# Editing a nanobody against a Paenibacillus DUF2508 protein

A tryptophan sits on a helical face of the DUF2508 domain-containing protein from Paenibacillus sp. IHBB 10380, amid hydrophobic side chains and many glutamates. That face was the target of a 122-residue nanobody, edited two positions at a time. All structures and binding changes described here were predicted by a computational model, not observed in an experiment.

Target sequence, possibly one domain of the protein: MKKTWNSWFKKELEEERAEKRSLYTEVLRARARWEEAVMYFEEASGVEEIDYAIHMLEAAEIKYQMYLKQAKKIGLDRSQIYDVEESAV

Starting nanobody: QVQLQESGGGSVQAGGSLKLSCAASGRTFSVFSIGWFRQAPGQDREFVATILMYGNTYYADSVKGRFTISRDNAKNTGYLQMNSLKPEDTAVYYCAAGLPGDYDDEEEYKYWGQGTQVTVSS

Folding the sequences together gives this model.
């Protein structure tokens, strides 16, 4: 029974770490998509390509802000994002 | 290809007002957040205000209630209305555009203007 109680604490800690890692990954992906959209926007020529780039930027910003808001709710701040990124290397 | 240019700086007496403009040239900038930063001599650059793509605004505590950030997407221009100016507001003011996660994080703004001087005399 004492092993079950210790297992509960370890499981809860592992779930918290997994949640932070998953959310960190989504923040990084969303930022990368926004960076790609900026590159496309800077290179686009003509009305259709510029219009497409504007939509890419809008979608990427919404997704980035959505995940960033979730990350802030669980205490994953900017310094923790950088620390997790360094560890993943 | 995208350049930001500030205007509207100058000298004013304490208690006065100035309105800064940040005009983007080249392509439409309506999809970027616009930020204002300032740097006094011998100081680090500090956050002043940000307006997001959808219009949400954020201010440094030192300027809340005195400064108002706005944007006019049709003119591709951002504004900073500065009221009740104090000598402590004396600085070079920079506009910036990007996608900030933390509004005061300069690294998340991609495009920067050259700055405009604001001087507030006692």
């Amino acid at each position: 029974m004492k092993k079950t109680w210790n297992s509960w604490f370890k499981k809860e800690l592992e779930e918290e770490r997994a949640e932070k890692r998953s959310l960190y990954t989504e923040v990084l992906r969303a930022r990368a998509r926004w960076e790609e959209a900026v590159m496309y926007f800077e290179e686009a020529s003509g009305v259709e390509e510029i219009d497409y780039a504007i939509h890419m930027l809008e979608a990427a910003e919404i997704k980035y802000q959505m995940y960033l808001k979730q990350a802030k709710k669980i205490g994953l701040d900017r310094s923790q994002i950088y620390d997790v990124e360094e560890s993943a290397v | 290809q995208v350049q930001l240019q500030e205007s509207g700086g100058g000298s004013v007496q304490a208690g006065g007002s100035l309105k800064l403009s940040c005009a983007a040239s080249g392509r439409t900038f309506s999809v970027f957040s616009i930020g204002w930063f300032r740097q006094a001599p011998g100081q680090d650059r500090e956050f002043v205000a940000t307006i997001l793509m959808y219009g949400n605004t954020y201010y440094a505590d030192s300027v809340k209630g005195r400064f108002t950030i706005s944007r006019d997407n049709a003119k591709n221009t951002g504004y900073l209305q500065m009221n009740s100016l104090k000598p402590e507001d004396t600085a070079v003011y920079y506009c910036a555009a990007g996608l900030p996660g933390d509004y005061d994080d300069e690294e998340e703004y991609k495009y920067w203007g050259q700055g405009t001087q604001v001087t507030v005399s006692s």

Numbering runs sequentially along each chain and follows no antibody scheme. Every edit was made in the nanobody, in one of its three binding loops, CDR1 to CDR3.

## The three loops and the helical face

The variant with Leu52Tyr and Met53Leu, both in CDR2, was predicted to bind far less tightly than the starting design. Leu52 had made no lasting contact, while Met53 had rested against target Glu58 and Glu61. The variant could not be placed reliably on the target, so there were no new contacts to explain the loss.

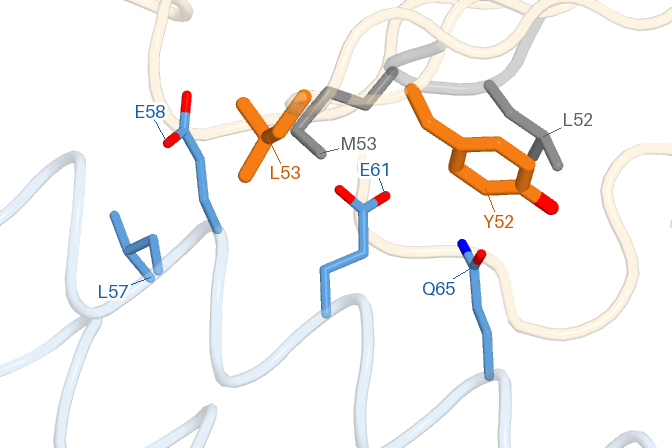
Met53Leu and Leu52Tyr near target Leu57, Glu58, Glu61 and Gln65, with old side chains in gray, new ones in orange and target residues in blue. Only one of the repeated predictions is pictured each time, with dashes for its possible hydrogen bonds; the text follows the consensus of the predictions, so the two can differ.

Predicted affinity following Arg27Asn and Phe32His, both in CDR1, turned out lower. Arg27 had hydrogen-bonded to the backbone of target Phe41 and Ala44, and Phe32 had lain against target Trp34, Phe41 and Leu57. The nanobody now took a different pose, in which neither replacement held a contact. Asparagine lacks arginine's reach and histidine is more polar than phenylalanine, so either edit could have loosened the loop.

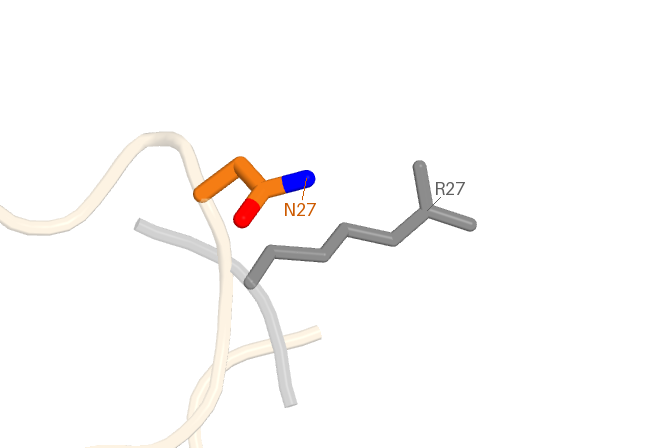
Arg27Asn, with the old binder overlaid on the new pose and no target residue near enough to draw.

Against the starting design, Leu52Tyr in CDR2 with Leu99Pro in CDR3 was computed to bind more strongly. Tyr52 reached target Gln65, while Pro99 kept the leucine's contact with target Trp34 but gave up Glu61 and Tyr64. The pose shifted, drawing Arg27 and Thr28 to target Glu42 and moving Val31 off target Ile54 and Glu58. Proline restricts the backbone and fits well against aromatic rings, which may have helped. Both edits were carried forward.

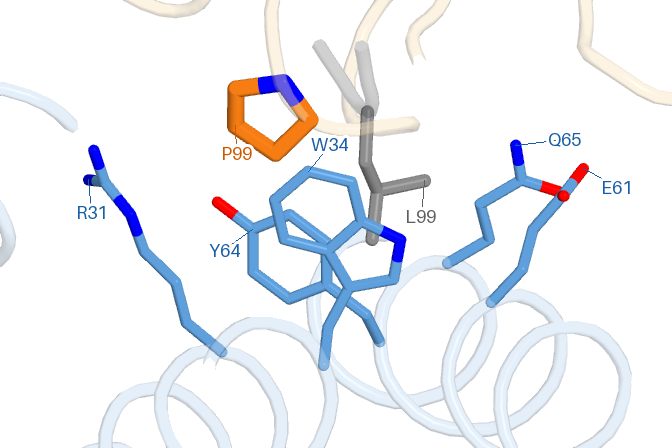
Leu99Pro among target Arg31, Trp34, Glu61, Tyr64 and Gln65.

## Around target Trp34 and Arg78

The variant with Val31Thr in CDR1 and Glu108Leu in CDR3 was expected to bind far less tightly than the best design so far. Val31 had touched target Phe41 and Leu57, and Glu108 had formed a hydrogen bond to target Tyr64 and a salt bridge with Arg78. No dependable complex emerged. Plausibly, threonine's hydroxyl was unwelcome on a hydrophobic patch, or the loss of the carboxylate was costly.

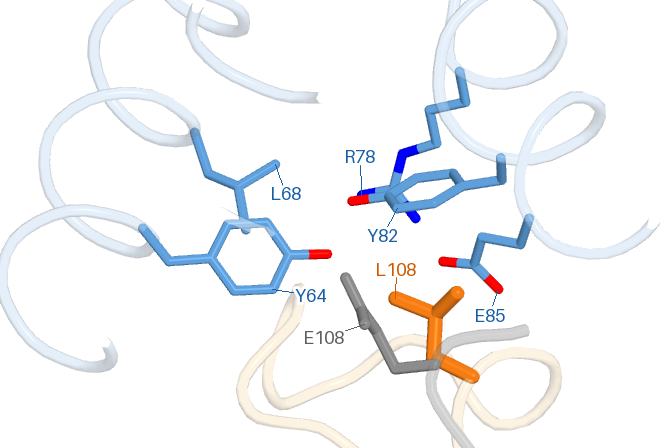
Glu108Leu near target Tyr64, Leu68 and Arg78.

Modelled affinity following Gly98Ala and Glu107Gln, both in CDR3, fell sharply. Gly98 had only grazed target Trp34, and Glu107 had no persistent partner in this design, yet the variant's position on the target became uncertain. The contacts did not explain this, although glycine can allow backbone shapes that alanine disfavors.

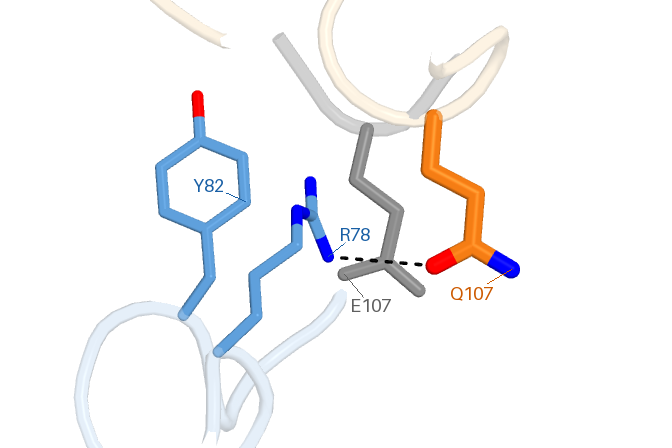
Glu107Gln near target Arg78 and Tyr82.

## The glutamate-rich helix and neighboring contacts

Compared with the best design so far, Tyr52Phe with Tyr54Arg in CDR2 gave stronger predicted binding. Phe52 retained target Gln65 and added Glu61. Tyr54 had hydrogen-bonded to target Glu58 and the backbone of target Ile54, whereas Arg54 lay across target Glu58, Glu61 and Ile62. A long, positive side chain should suit this acidic surface, although no salt bridge appeared. In CDR3, Pro100 gained contact with target Tyr64 and Gly101 a backbone hydrogen bond to target Gln65. Both edits were kept.

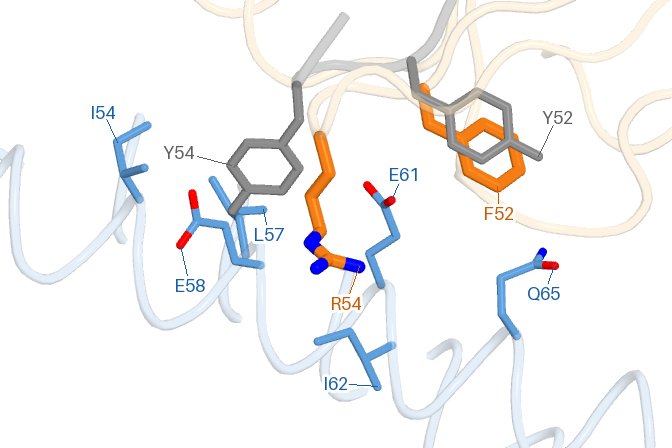
Tyr54Arg and Tyr52Phe beside target Glu58, Glu61, Ile62 and Gln65.

The variant with Arg54Ile in CDR2 and Gly101Arg in CDR3 was predicted to bind far less tightly. With no trustworthy pose to inspect, the cause could only be inferred. Isoleucine removed the positive charge beside target Glu58 and Glu61, while arginine added bulk where the backbone of Gly101 had come close enough to bond with target Gln65.

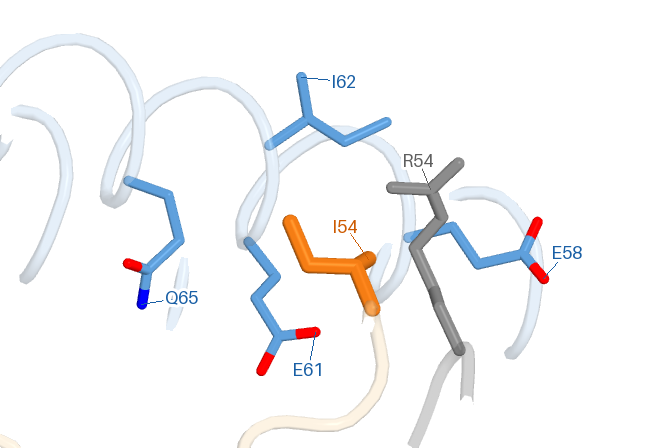
Arg54Ile beside target Glu58, Glu61, Ile62 and Gln65.

Computed affinity following Thr28Ile in CDR1 and Met53Ile in CDR2 turned out much lower. Ile28 touched target Glu42 as the threonine had. Ile53 gained a backbone hydrogen bond to target Glu61 but lost the methionine's packing against Leu57 and Glu58, perhaps because a side chain that branches close to the backbone fitted poorly there. Phe32 also left target Val38. Gains elsewhere, including a salt bridge from Glu107 to target Arg78, evidently did not compensate.

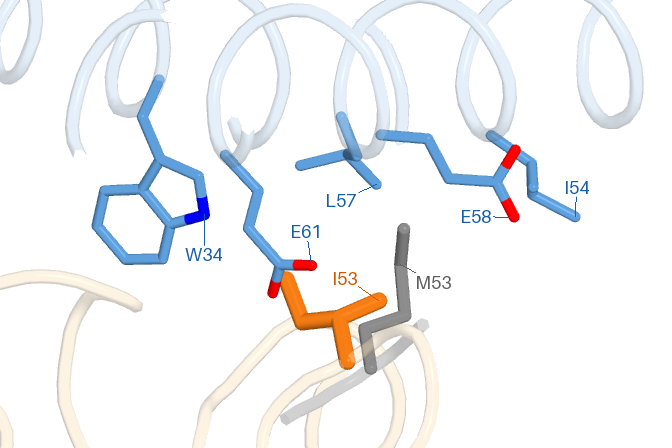
Met53Ile near target Trp34, Leu57, Glu58 and Glu61.

Set against the best design so far, Arg27Phe in CDR1 with Pro99Tyr in CDR3 was far weaker in the prediction. Arg27 had bonded to the backbone of target Phe41, Glu42 and Ala44, and Pro99 had nestled against target Arg31 and Trp34. The model settled on no convincing arrangement. A phenylalanine side chain cannot donate those hydrogen bonds, and tyrosine may have been too large for the proline's place.

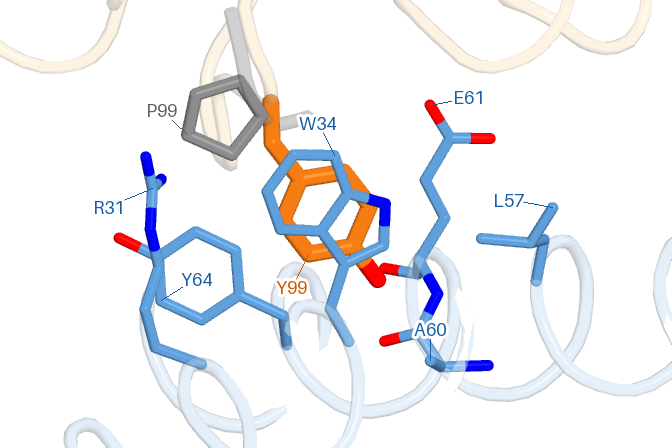
Pro99Tyr among target Arg31, Trp34, Glu61 and Tyr64.

The variant with Met53Asn and Arg54Phe in CDR2 was expected to bind less tightly. Asn53 merely brushed target Glu61, giving up the methionine's contacts with Leu57 and Glu58. Phe54 spread over target Ile54, Leu57, Glu58 and Glu61, but left Ile62. The ring thus found plenty to touch, which apparently could not offset the lost charge, the lost hydrophobic packing at position 53, or both.

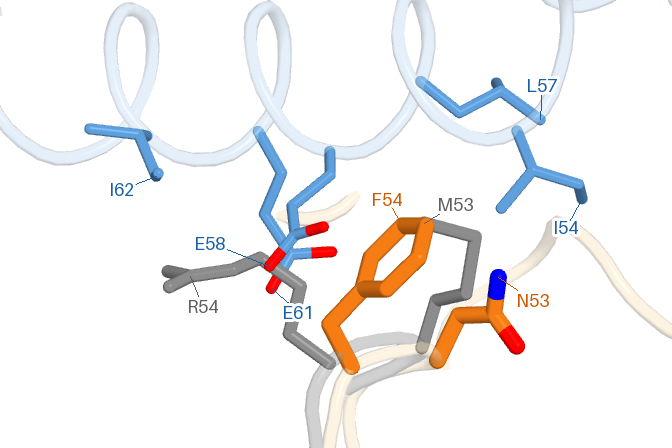
Arg54Phe and Met53Asn along target Ile54, Leu57, Glu58, Glu61 and Ile62.

## Between target Trp34 and Gln65

Predicted affinity following Pro99Asp and Pro100Arg in CDR3 dropped steeply. Both prolines had touched target Trp34. Pro100 had also met target Glu61 and Tyr64, while its backbone bonded to Gln65. The variant had no well-defined binding position. Swapping compact rings for flexible, charged side chains probably disturbed both the shape of the loop and its fit against the aromatics.

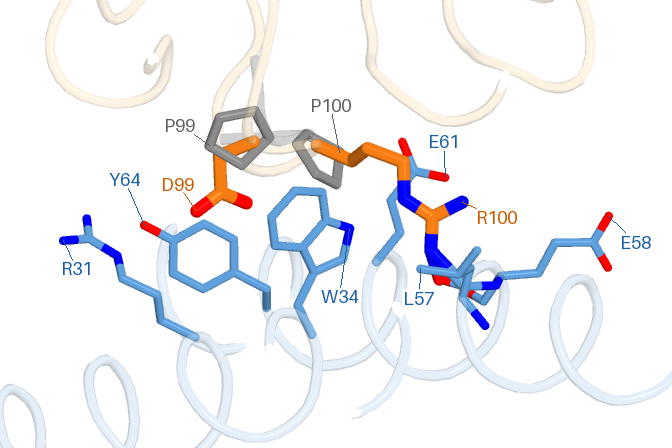
Pro100Arg and Pro99Asp near target Arg31, Trp34, Glu61 and Tyr64.

Relative to the best design so far, Tyr58Leu in CDR2 with Pro100Ser in CDR3 gave far weaker modelled binding. The nanobody's Tyr58 had only skimmed target Gln65, so Pro100 had more contacts to lose, and small, polar serine would cover target Trp34 and Tyr64 poorly. The complex was too uncertain to confirm this, and the leucine may have contributed.

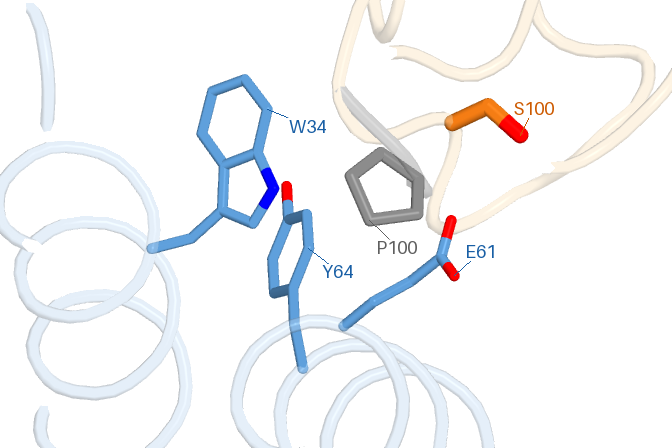
Pro100Ser beside target Trp34, Glu61 and Tyr64.

The variant with Arg54Lys and Tyr58Ile in CDR2 was predicted to bind about as tightly as the best design so far, and was not adopted. Lys54 touched only target Glu58, and Ile58 lost the tyrosine's faint contact. Phe52 came away from target Glu61 and Gln65, and Gly101 lost its hydrogen bond, while Thr28 regained target Val38. That so many losses were tolerated suggested that positive charge at position 54 mattered more than its exact packing.

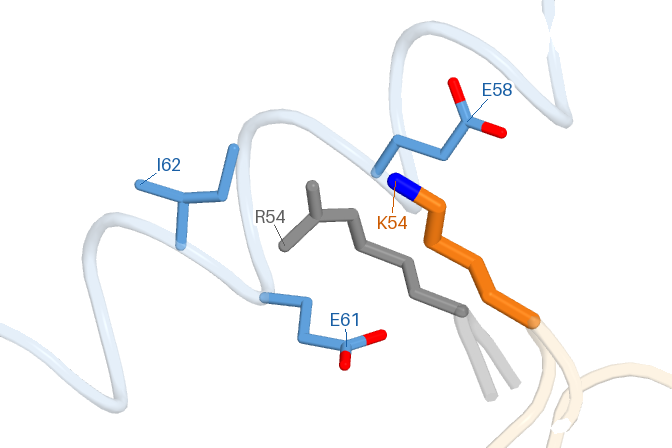
Arg54Lys beside target Glu58, Glu61 and Ile62.

Computed affinity following Phe32Trp in CDR1 and Pro100Tyr in CDR3 turned out far lower. Phe32 had lain against target Trp34 and Val38, and Pro100 had touched the same tryptophan. No credible pose was found. Enlarging both neighbors of target Trp34 at once may have overcrowded it.

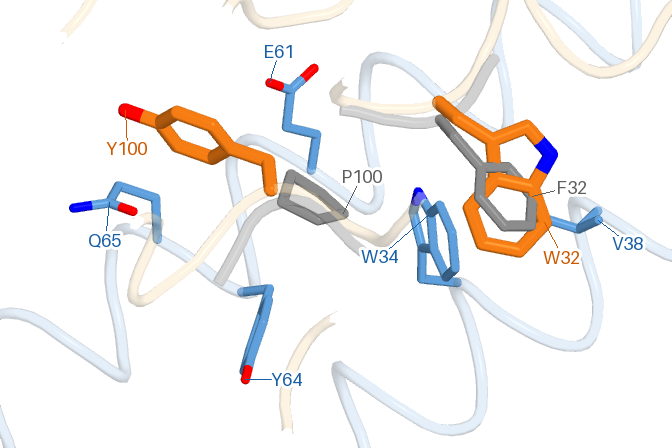
Pro100Tyr and Phe32Trp around target Trp34, Val38, Glu61 and Tyr64.

## Target Phe41, Glu42 and the other polar contacts

Against the best design so far, Thr28Pro in CDR1 with Tyr58Leu in CDR2 was much weaker in predicted binding. Thr28 had rested against target Glu42, and the variant could not be positioned with any certainty. Proline might have bent CDR1 right beside Arg27. Tyr58Leu had also been part of an earlier large loss, but with isoleucine tolerated there, the tyrosine's light touch on target Gln65 was an unlikely explanation.

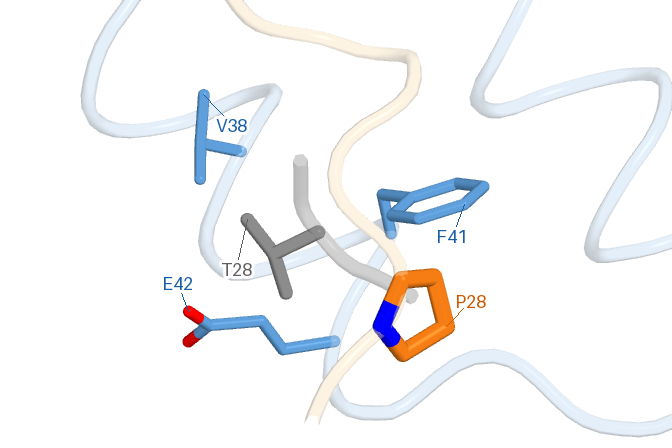
Thr28Pro near target Val38, Phe41 and Glu42, with the variant overlaid on the earlier design's pose.

The variant with Arg27His in CDR1 and Glu108Met in CDR3 was expected to bind less tightly. His27 still touched target Phe41 but made none of the arginine's hydrogen bonds to the target backbone. Glu108 had formed salt bridges with target Arg31 and Arg78 and a hydrogen bond to Tyr64, whereas Met108 only brushed Arg31 and Tyr64. Both positions kept some contact but lost their polar bonds, the likely source of the decline.

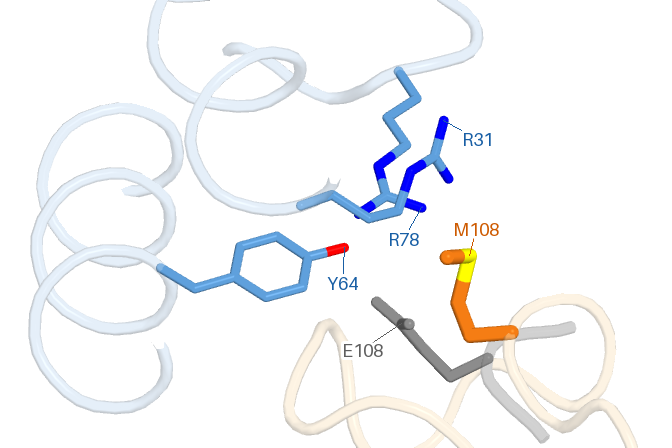
Glu108Met among target Arg31, Tyr64 and Arg78.

Modelled affinity following Phe52Tyr and Met53Leu in CDR2 turned out higher, and both edits were kept. Tyr52 touched target Glu61 and Gln65 as the phenylalanine had. Leu53 preserved the methionine's packing against target Leu57 and Glu58 and added a backbone hydrogen bond to Glu61, although Gly101 lost its bond to target Gln65. Leucine may have offered a similar hydrophobic fit with less flexibility. The same Tyr52 and Leu53 had fared very badly in the starting design, so their value apparently depended on Pro99, Arg54 or both.

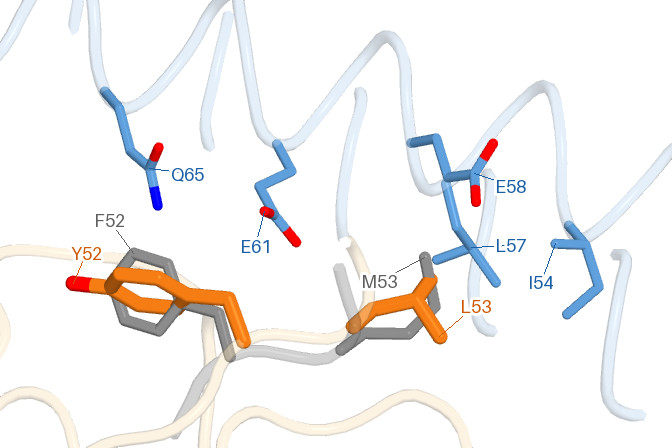
Met53Leu and Phe52Tyr beside target Leu57, Glu58, Glu61 and Gln65.

## The whole interface

That variant was the best design overall, carrying Leu52Tyr, Met53Leu, Tyr54Arg and Leu99Pro. It was predicted to bind far better than the start, through a confidently modelled interface.

Final nanobody: QVQLQESGGGSVQAGGSLKLSCAASGRTFSVFSIGWFRQAPGQDREFVATIYLRGNTYYADSVKGRFTISRDNAKNTGYLQMNSLKPEDTAVYYCAAGPPGDYDDEEEYKYWGQGTQVTVSS

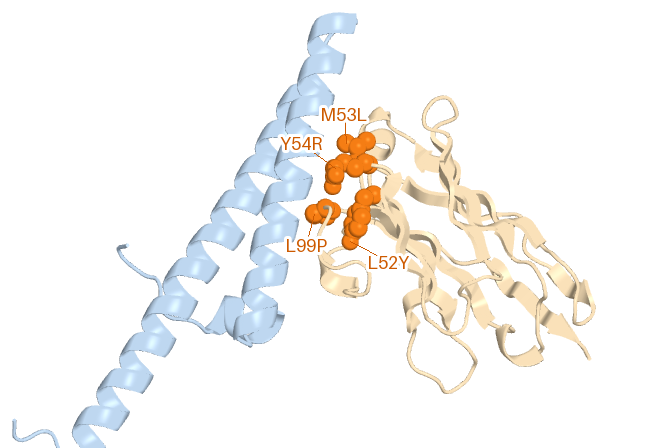
The final complex, with the target in pale blue, the binder in pale orange and side chains that differ from the start as orange spheres.

Because edits came in pairs, the preferences of individual positions remained inferences. Around target Trp34, the predictions favored close-fitting nonpolar rings: Phe32, Pro99 and Pro100. Along the target helix from Leu57 to Gln65, they favored an aromatic ring at nanobody position 52, leucine or methionine at 53, and a long, positive side chain at 54. On the flanks, they favored Arg27 for bonding to the target backbone from Phe41 to Ala44, and the acidic Asp105 and Glu108 for meeting target Arg78, with Glu108 also reaching Arg31 and Tyr64.

The predictions argued against crowding target Trp34, replacing the CDR3 prolines or glycines, putting isoleucine or asparagine at position 53, and stripping the charge from positions 27, 54 or 108. They favored the CDR2 edits in combination with Pro99, so those edits should be judged together with the neighboring loop.